The target is the MmeI-like N-terminal domain-containing protein from Corynebacterium.

Target sequence: MAAATRNSKVKSAVEQRLERADAARSFVATWSGRGYEKGDTASFWIQLLSQVVGLEDVVTAVHFEERVSTGGFIDAHIPSAKTLIEQKALGVNLGKPEMRQGRLVTPFEQAKAYADEMKNSNRPDYISVSNFSHFRIHDLDQERPAENYVEFSLEELPEQFHLLDFIVTGQKARRVKEQQAFYACGRTRWHAVQEFGCSIHRSGERT

Starting minibinder sequence: GPSREQLLTVAKSLMRQILELSAAVQAAERSTSGDAPEKRRRARAARRENLPGLLRQLREVREMLE

Modelled complex:
């Protein structure tokens, strides 16, 4: 009885939200006014994803400095969330084009070029842009995704961390869609064979 | 070739080392001791010298896992 009592505290949704807000405040205290130096990207996103977002298995879930076939590097890629991350240094205006490899591009445009190199089956759903003090979340399924983004500041994170939930919720939503497509495909194979339904699965059912 | 479990162990160690470099810089930046400027210089130099290799190795381990 005593051991069971000690082990059985279930956190309510409100308690979980308050704990995430506290984690976000600690993250803000760590990172406010920082991000000027080379290499801050990995530490920033590892801590954010693990401490505030709650992404499991960050070691395998996040790919830093991922090569693209054209010779560039994606700052961070979360394949399970179909998300590319383009990271700029503190003080960079996320909306202004900057010269890169002979062309003026915004951070979103830079990441979109990487996304366009991917096969359709691997195409990202989201591009997140950050300069450590601000985040822009571009949903590529929106009309004019370059212009239709959600933006919030690092200082707002204790109240806005849910805006990053697409990193884990998208993963879950994709799994549900894939399962639903698998089940639908399976039913079609067995019942319709229709287009298929005209035949082939019925004739193969004996063996 | 190394097993998936061995590669994951290496990746976890690399990430921990990346976080340790960041923490050392942050601790030195919070220091108010008389040697704080020297602590900051040492911590930043260690990160500058070691972080690129850690990130490269992490990328290589990830590529081996794929």
């Amino acid at each position: 009885m005593a051991a069971a009592t000690r082990n059985s505290k279930v956190k309510s949704a409100v308690e979980q939200r308050l704990e995430r807000a506290d984690a976000a405040r600690s993250f803000v205290a760590t990172w406010s006014g920082r991000g000027y130096e080379k290499g801050d990207t990995a530490s920033f996103w590892i801590q954010l994803l693990s401490q505030v977002v709650g992404l499991e298995d960050v070691v395998t879930a996040v790919h830093f400095e991922e090569r693209v076939s054209t010779g560039g590097f994606i700052d961070a890629h979360i394949p399970s969330a179909k998300t590319l991350i383009e990271q700029k240094a503190l003080g960079v205006n996320l909306g202004k084009p900057e010269m890169r490899q002979g062309r003026l591009v915004t951070p979103f445009e830079q990441a979109k070029a990487y996304a366009d190199e991917m096969k359709n089956s691997n195409r990202p759903d989201y591009i997140s842009v950050s300069n450590f003090s601000h985040f822009r979340i571009h949903d590529l399924d929106q009309e004019r995704p370059a212009e239709n983004y959600v933006e919030f500041s690092l200082e707002e994170l204790p109240e806005q961390f849910h805006l990053l939930d697409f990193i884990v919720t998208g993963q879950k939503a994709r799994r549900v869609k894939e399962q639903q497509a698998f089940y639908a495909c399976g039913r079609t194979r067995w019942h319709a064979v229709q287009e298929f339904g005209c035949s082939i699965h019925r004739s193969g059912e004996r063996t | 070739g190394p097993s998936r479990e061995q590669l994951l162990t290496v990746a976890k160690s690399l990430m921990r080392q990346i976080l340790e470099l960041s923490a050392a810089v942050q601790a030195a930046e919070r220091s108010t001791s008389g040697d704080a400027p020297e602590k900051r210089r040492r911590a930043r130099a260690a990160r500058r010298e070691n972080l690129p290799g850690l990130l490269r190795q992490l990328r290589e381990v990830r590529e081996m896992l794929e």

All structures and binding effects described here are computed predictions, and only experiments could confirm them.

## Candidate 1

Problem. The starting design is the first incumbent. Its Arg47 forms salt bridges with target Glu37 and Asp40, and its Arg62 lies against target His63 and Glu66. What do the replacements Arg47Met and Arg62Glu, both in helix 2, do?

Solution. The candidate is expected to be a much weaker binder and is dropped. It docks differently, with Met47 lacking a steady partner and Glu62 pairing with target Arg189. Losing positive charge beside acidic residues may undermine the original pose, though either replacement could be responsible.

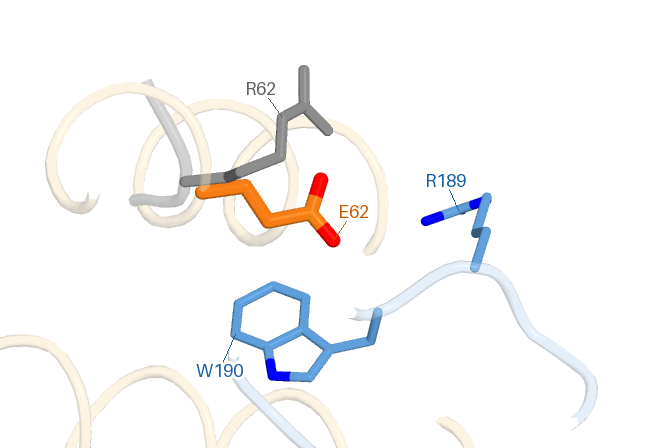
Arg62Glu near target Arg189 and Trp190, with the old binder overlaid on the new pose, the old side chain gray, the new one orange and target residues blue. Throughout, dashed lines are the polar contacts of just the one model drawn; the discussion ignores those that don't recur across predictions.

## Candidate 2

Problem. Binder Arg59, in helix 2, forms a salt bridge with target Glu65 and touches Phe73, but sits near the target's like-charged Arg67. How does Arg59Leu fare?

Solution. A much weaker binder is expected, so Arg59 stays. No reliable pose emerges. Leucine removes the repulsion but cannot form a salt bridge, which suggests that arginine's favorable contacts outweigh its cost.

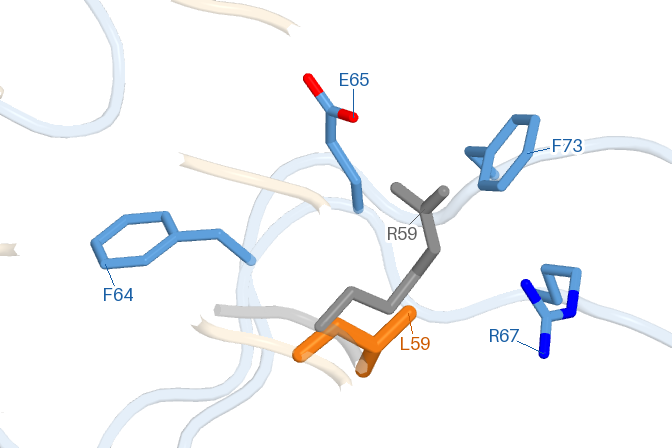
Arg59Leu with target Phe64, Glu65, Arg67 and Phe73.

## Candidate 3

Problem. In helix 1, binder Ala11 only grazes target Val59. What follows from Ala11Ile?

Solution. This is expected to be a much weaker binder, and the incumbent stands. Ile11 merely brushes target Val59 and Thr60. Binder Met15 trades target Val58 for Phe64, and binder Arg62 gains hydrogen bonds to the target backbone, while binder Leu19 and Gln26 lose target Gln47 and Arg34, respectively. The branched side chain may disturb the helix's seating, but the contacts do not explain so large an effect.

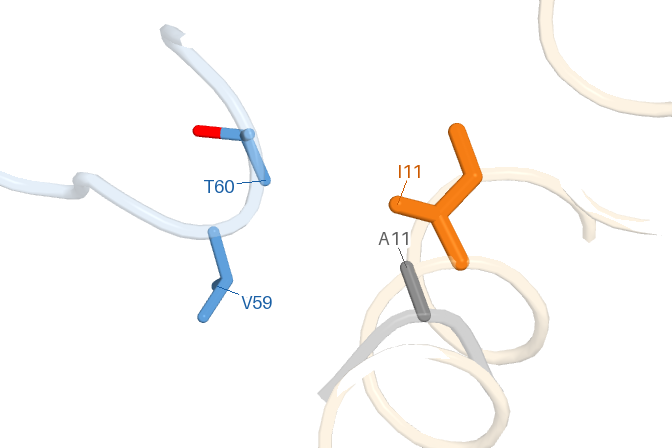
Ala11Ile beside target Val59 and Thr60.

## Candidate 4

Problem. In helix 2, binder Leu51 rests on target Gly39, while binder Arg59 pairs with target Glu65 and touches Phe73. What happens with Leu51Ile and Arg59Tyr?

Solution. The pair is expected to give a much weaker binder and is not kept. Its placement on the target is uncertain. Tyrosine gives up the same positive charge as leucine in candidate 2, a plausible cause, although isoleucine's branching close to the backbone could also matter.

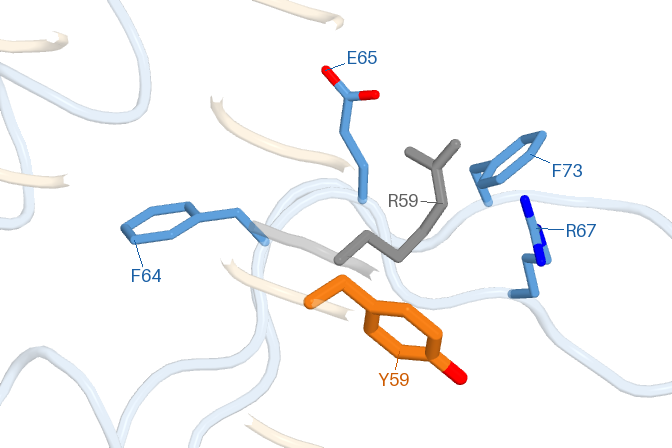
Arg59Tyr with target Phe64, Glu65, Arg67 and Phe73.

## Candidate 5

Problem. In helix 1, binder Lys12 leans on target Val59, and binder Met15 covers target Ile46, Val58 and Val59. What is the effect of Lys12Glu with Met15Leu?

Solution. The expectation is a much weaker binder, leaving the incumbent in place. There is no dependable pose to inspect. Leucine may lack methionine's flexible reach across this hydrophobic patch, and glutamate offers less hydrocarbon than lysine, but the two effects cannot be separated.

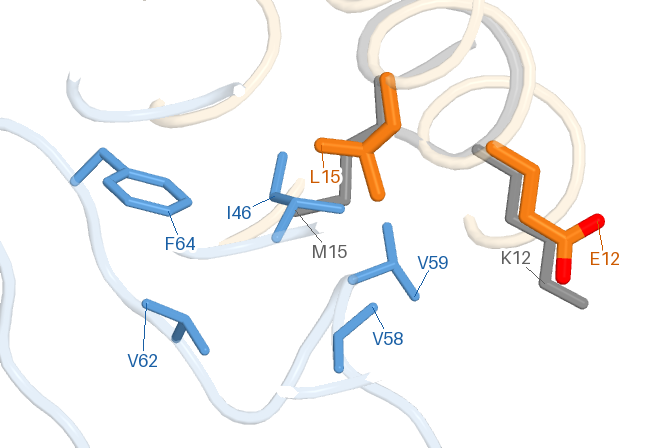
Met15Leu and Lys12Glu with target Ile46, Val58, Val59, Val62 and Phe64.

## Candidate 6

Problem. Binder Arg4, early in helix 1, scarcely reaches target Thr60, and binder Arg62 contacts target His63 and Glu66. How do Arg4Ser and Arg62Trp compare?

Solution. The result is expected to be a weaker binder and is set aside. Ser4 has no lasting contact. Trp62 hydrogen-bonds to the backbone of target Val59 and lies against Val62, His63 and Phe64, while binder Gln26 loses target Arg34. Fitting the large ring may cost contact elsewhere, though Arg4Ser could contribute.

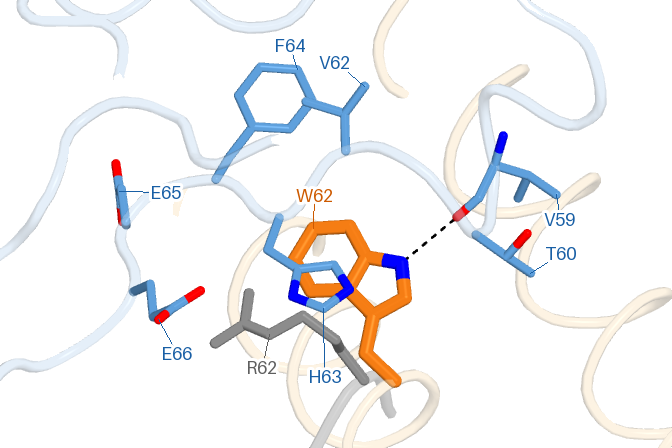
Arg62Trp among target Val59, Val62, His63, Phe64 and Glu66.

## Candidate 7

Problem. Binder Arg30, in helix 1, sits close to target Arg34, and binder Arg47 pairs with target Glu37 and Asp40. What comes of Arg30Gly and Arg47Gln?

Solution. This candidate is expected to be a stronger binder and becomes the incumbent. Gly30 makes no steady contact. Gln47 nestles against target Gly39, hydrogen-bonding to its backbone and to Asp40, and binder Ile18 gains a backbone hydrogen bond with target Ser43. Relief of charge repulsion and the new hydrogen bonds may both help; neither replacement is tested alone.

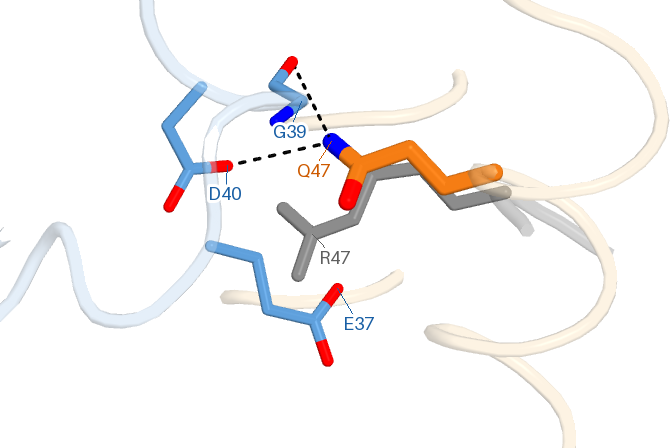
Arg47Gln with target Glu37, Gly39 and Asp40.

## Candidate 8

Problem. The incumbent's Gln26, in helix 1, lies against target Arg34 and shares a backbone hydrogen bond with it. What does Gln26Glu do?

Solution. A weaker binder is expected, so Gln26 remains. Glu26 still touches Arg34 but loses the hydrogen bond and forms no salt bridge. The bond between binder Ile18 and target Ser43 also disappears. The neutral amide apparently suits this spot better, despite the positive charge nearby.

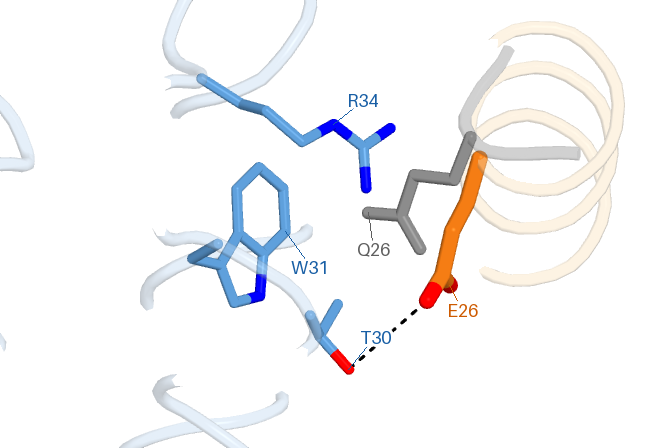
Gln26Glu near target Thr30, Trp31 and Arg34.

## Candidate 9

Problem. Binder Leu8, in helix 1, skims target Thr60, and binder Leu58, in helix 2, just reaches target Phe64. How do Leu8Ile and Leu58Phe fare?

Solution. Together they are expected to make a stronger binder, and both pass into the incumbent. Ile8 settles against target Thr60, and Phe58 against target Val59 and Phe64. Closer packing is the likely reason, with the aromatic ring covering more hydrophobic surface, although each replacement's share is unknown.

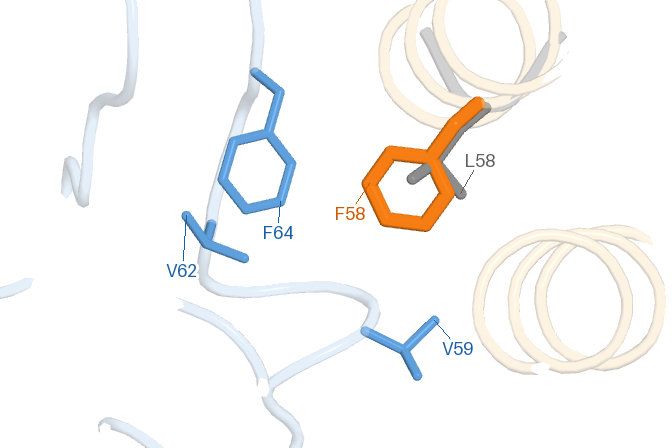
Leu58Phe with target Val59, Val62 and Phe64.

## Candidate 10

Problem. Binder Gln26 rests on target Arg34, and binder Arg62 now touches and hydrogen-bonds to target His63. What results from Gln26Asp and Arg62Thr?

Solution. The candidate is expected to be a much weaker binder and is discarded. It adopts another pose, in which neither new residue holds a contact. Both side chains are shorter, so one or both may fail to reach their former partners.

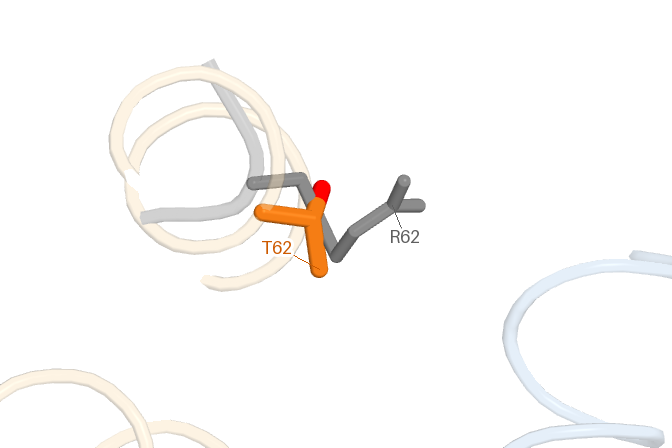
Arg62Thr, with the old binder overlaid on the new pose and no target residue near enough to draw.

## Candidate 11

Problem. Binder Ala11 lightly touches target Val59, and binder Gln26 contacts target Arg34. What happens with Ala11Arg and Gln26Met?

Solution. A much weaker binder is expected, and neither replacement is kept. The pose shifts: Arg11 finds no steady partner, and Met26 lies on target Ser26, Thr30 and Gln47. Binder Ile18 and Leu19 move onto target Val59, while binder Ile8, Lys12 and Met15 lose target Thr60, Val59 and Ile46, respectively. Either replacement may push helix 1 into a poorer alignment.

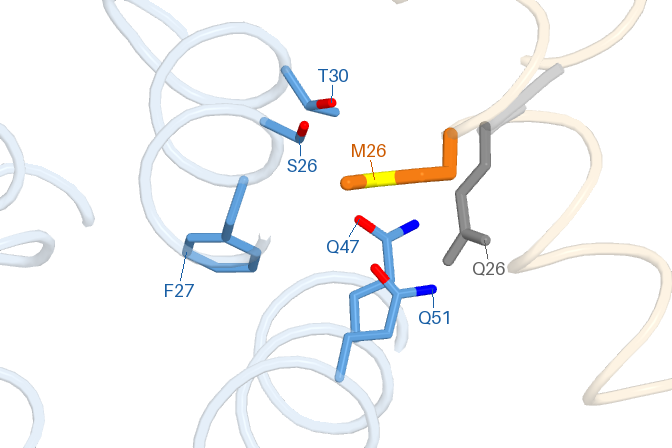
Gln26Met near target Ser26, Thr30 and Gln47, with the old binder overlaid on the new pose.

## Candidate 12

Problem. Binder Ala11 borders target Val59, and binder Leu51 sits on target Gly39. What do Ala11Ser and Leu51Phe bring?

Solution. They are expected to yield a much weaker binder, so the incumbent holds. No trustworthy pose is found. Glycine presents bare backbone, where a rigid ring may fit less well than leucine, but serine's polarity and lower helix propensity could also be responsible.

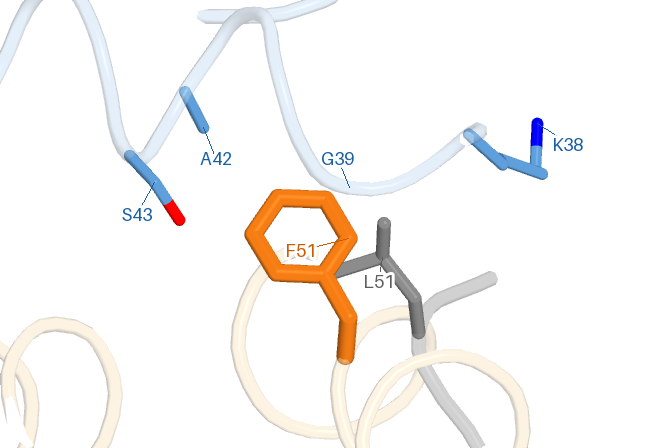
Leu51Phe with target Lys38, Gly39, Ala42 and Ser43.

## Candidate 13

Problem. Binder Arg62 lies along target His63 and hydrogen-bonds to it. What is the effect of Arg62Ala alone?

Solution. This is expected to be a much weaker binder and is rejected. The complex cannot be placed with confidence. Alanine's methyl group has little reach and cannot hydrogen-bond, suggesting that this position needs a side chain that engages the target.

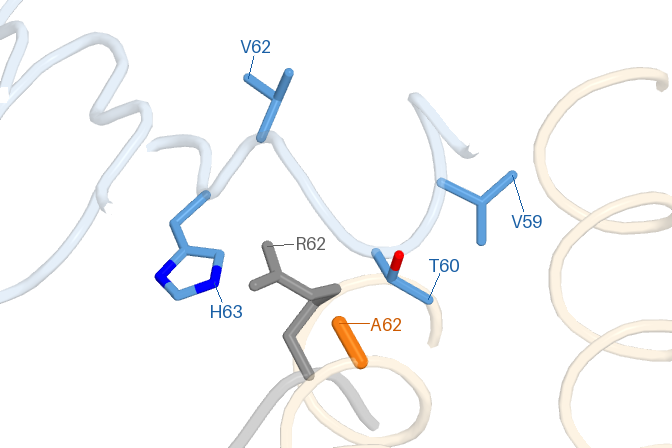
Arg62Ala with target Val59, Thr60, Val62 and His63.

## Candidate 14

Problem. Binder Glu29, in helix 1, forms a salt bridge with target Arg34. How does Glu29Arg compare?

Solution. The expectation is a much weaker binder, and Glu29 is retained. Arg29 touches target Arg34, placing two positive charges together. Turning attraction into repulsion probably outweighs a new hydrogen bond from binder Gln26 to the same target residue.

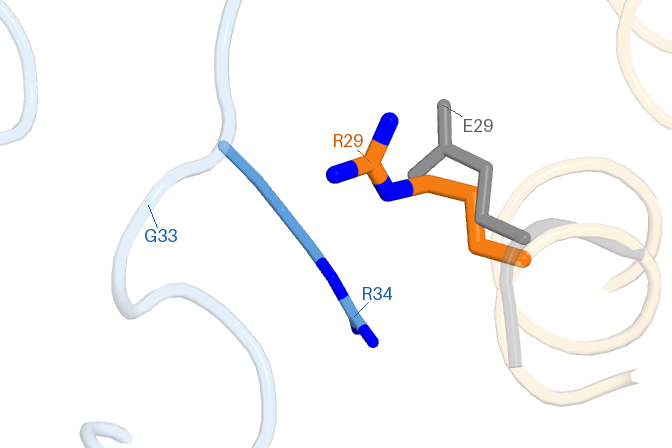
Glu29Arg beside target Gly33 and Arg34.

## Candidate 15

Problem. Binder Gln26 meets target Arg34, and binder Phe58 covers target Val59 and Phe64. What follows from Gln26Glu with Phe58Leu?

Solution. A weaker binder is expected, so the incumbent is unchanged. Glu26 touches target Thr30 and Arg34 and hydrogen-bonds to Thr30, while Leu58 only grazes target Phe64. Lost hydrophobic packing may contribute, but Gln26Glu is already unfavorable in candidate 8, so the ring's value is not isolated.

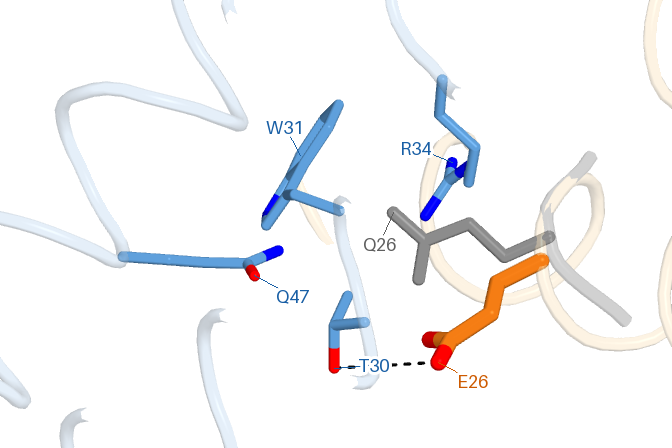
Gln26Glu with target Thr30, Trp31, Arg34 and Gln47.

## Candidate 16

Problem. Binder Arg62 engages target His63 through packing and a hydrogen bond. What does Arg62Gln do?

Solution. The candidate is expected to be a stronger binder and takes over as the incumbent. Gln62 hydrogen-bonds to the backbone of target Val59 and Val62. Binder Ile8 loses its packing against target Thr60, and binder Arg59 is no longer near the like-charged target Arg67. Glutamine seems to supply the reach and hydrogen bonding that alanine lacks, without tryptophan's bulk.

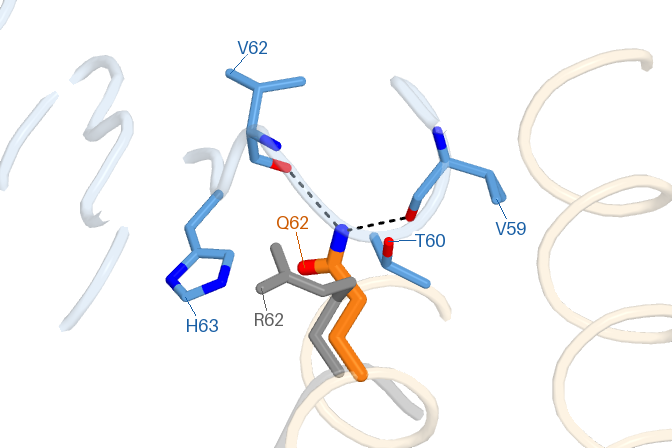
Arg62Gln with target Val59, Thr60, Val62 and His63.

## The resulting design

Candidate 16 is the best overall and is expected to be a much stronger binder than the starting design, with a confidently predicted interface. It carries Leu8Ile, Arg30Gly, Arg47Gln, Leu58Phe and Arg62Gln.

Final sequence: GPSREQLITVAKSLMRQILELSAAVQAAEGSTSGDAPEKRRRARAAQRENLPGLLRQFREVQEMLE

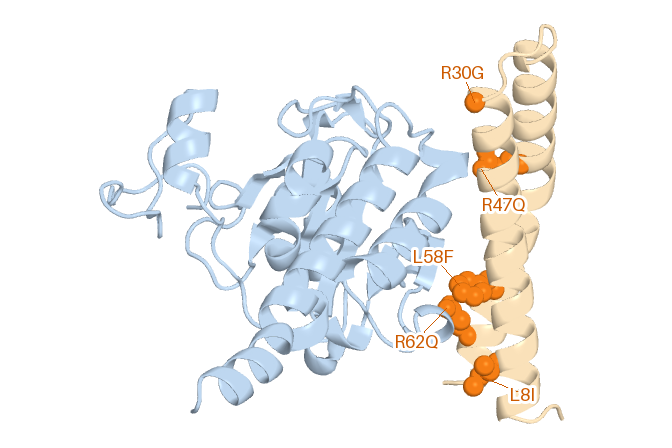
The whole final complex, with the target pale blue, the binder pale orange and side chains that differ from the start as orange spheres.

The predictions favor hydrophobic cover over target Ile46, Val59 and Phe64, supplied by binder Met15, Leu19, Phe58 and the long chain of Lys12. Around target Gly39 and Asp40, they favor leucine at binder position 51 and a hydrogen-bonding glutamine at 47, alongside binder Arg44, which pairs with target Asp40 and rests on Tyr36. Several of these preferences rest on paired replacements or modelled contacts alone.

Near target Arg34, the favored binder has a neutral amide at 26, a negative charge at 29 and possibly no positive charge at 30. Glutamine at binder position 62 suits the backbone of target Val59 and Val62. Arginine is preferred at binder position 59, although in the final complex it lies against target His63 rather than pairing with Glu65.

In the binder, the predictions argue against enlarging Ala11, placing an acid at 26, reversing the charge at 29, making 59 hydrophobic or trimming 62 to a small side chain.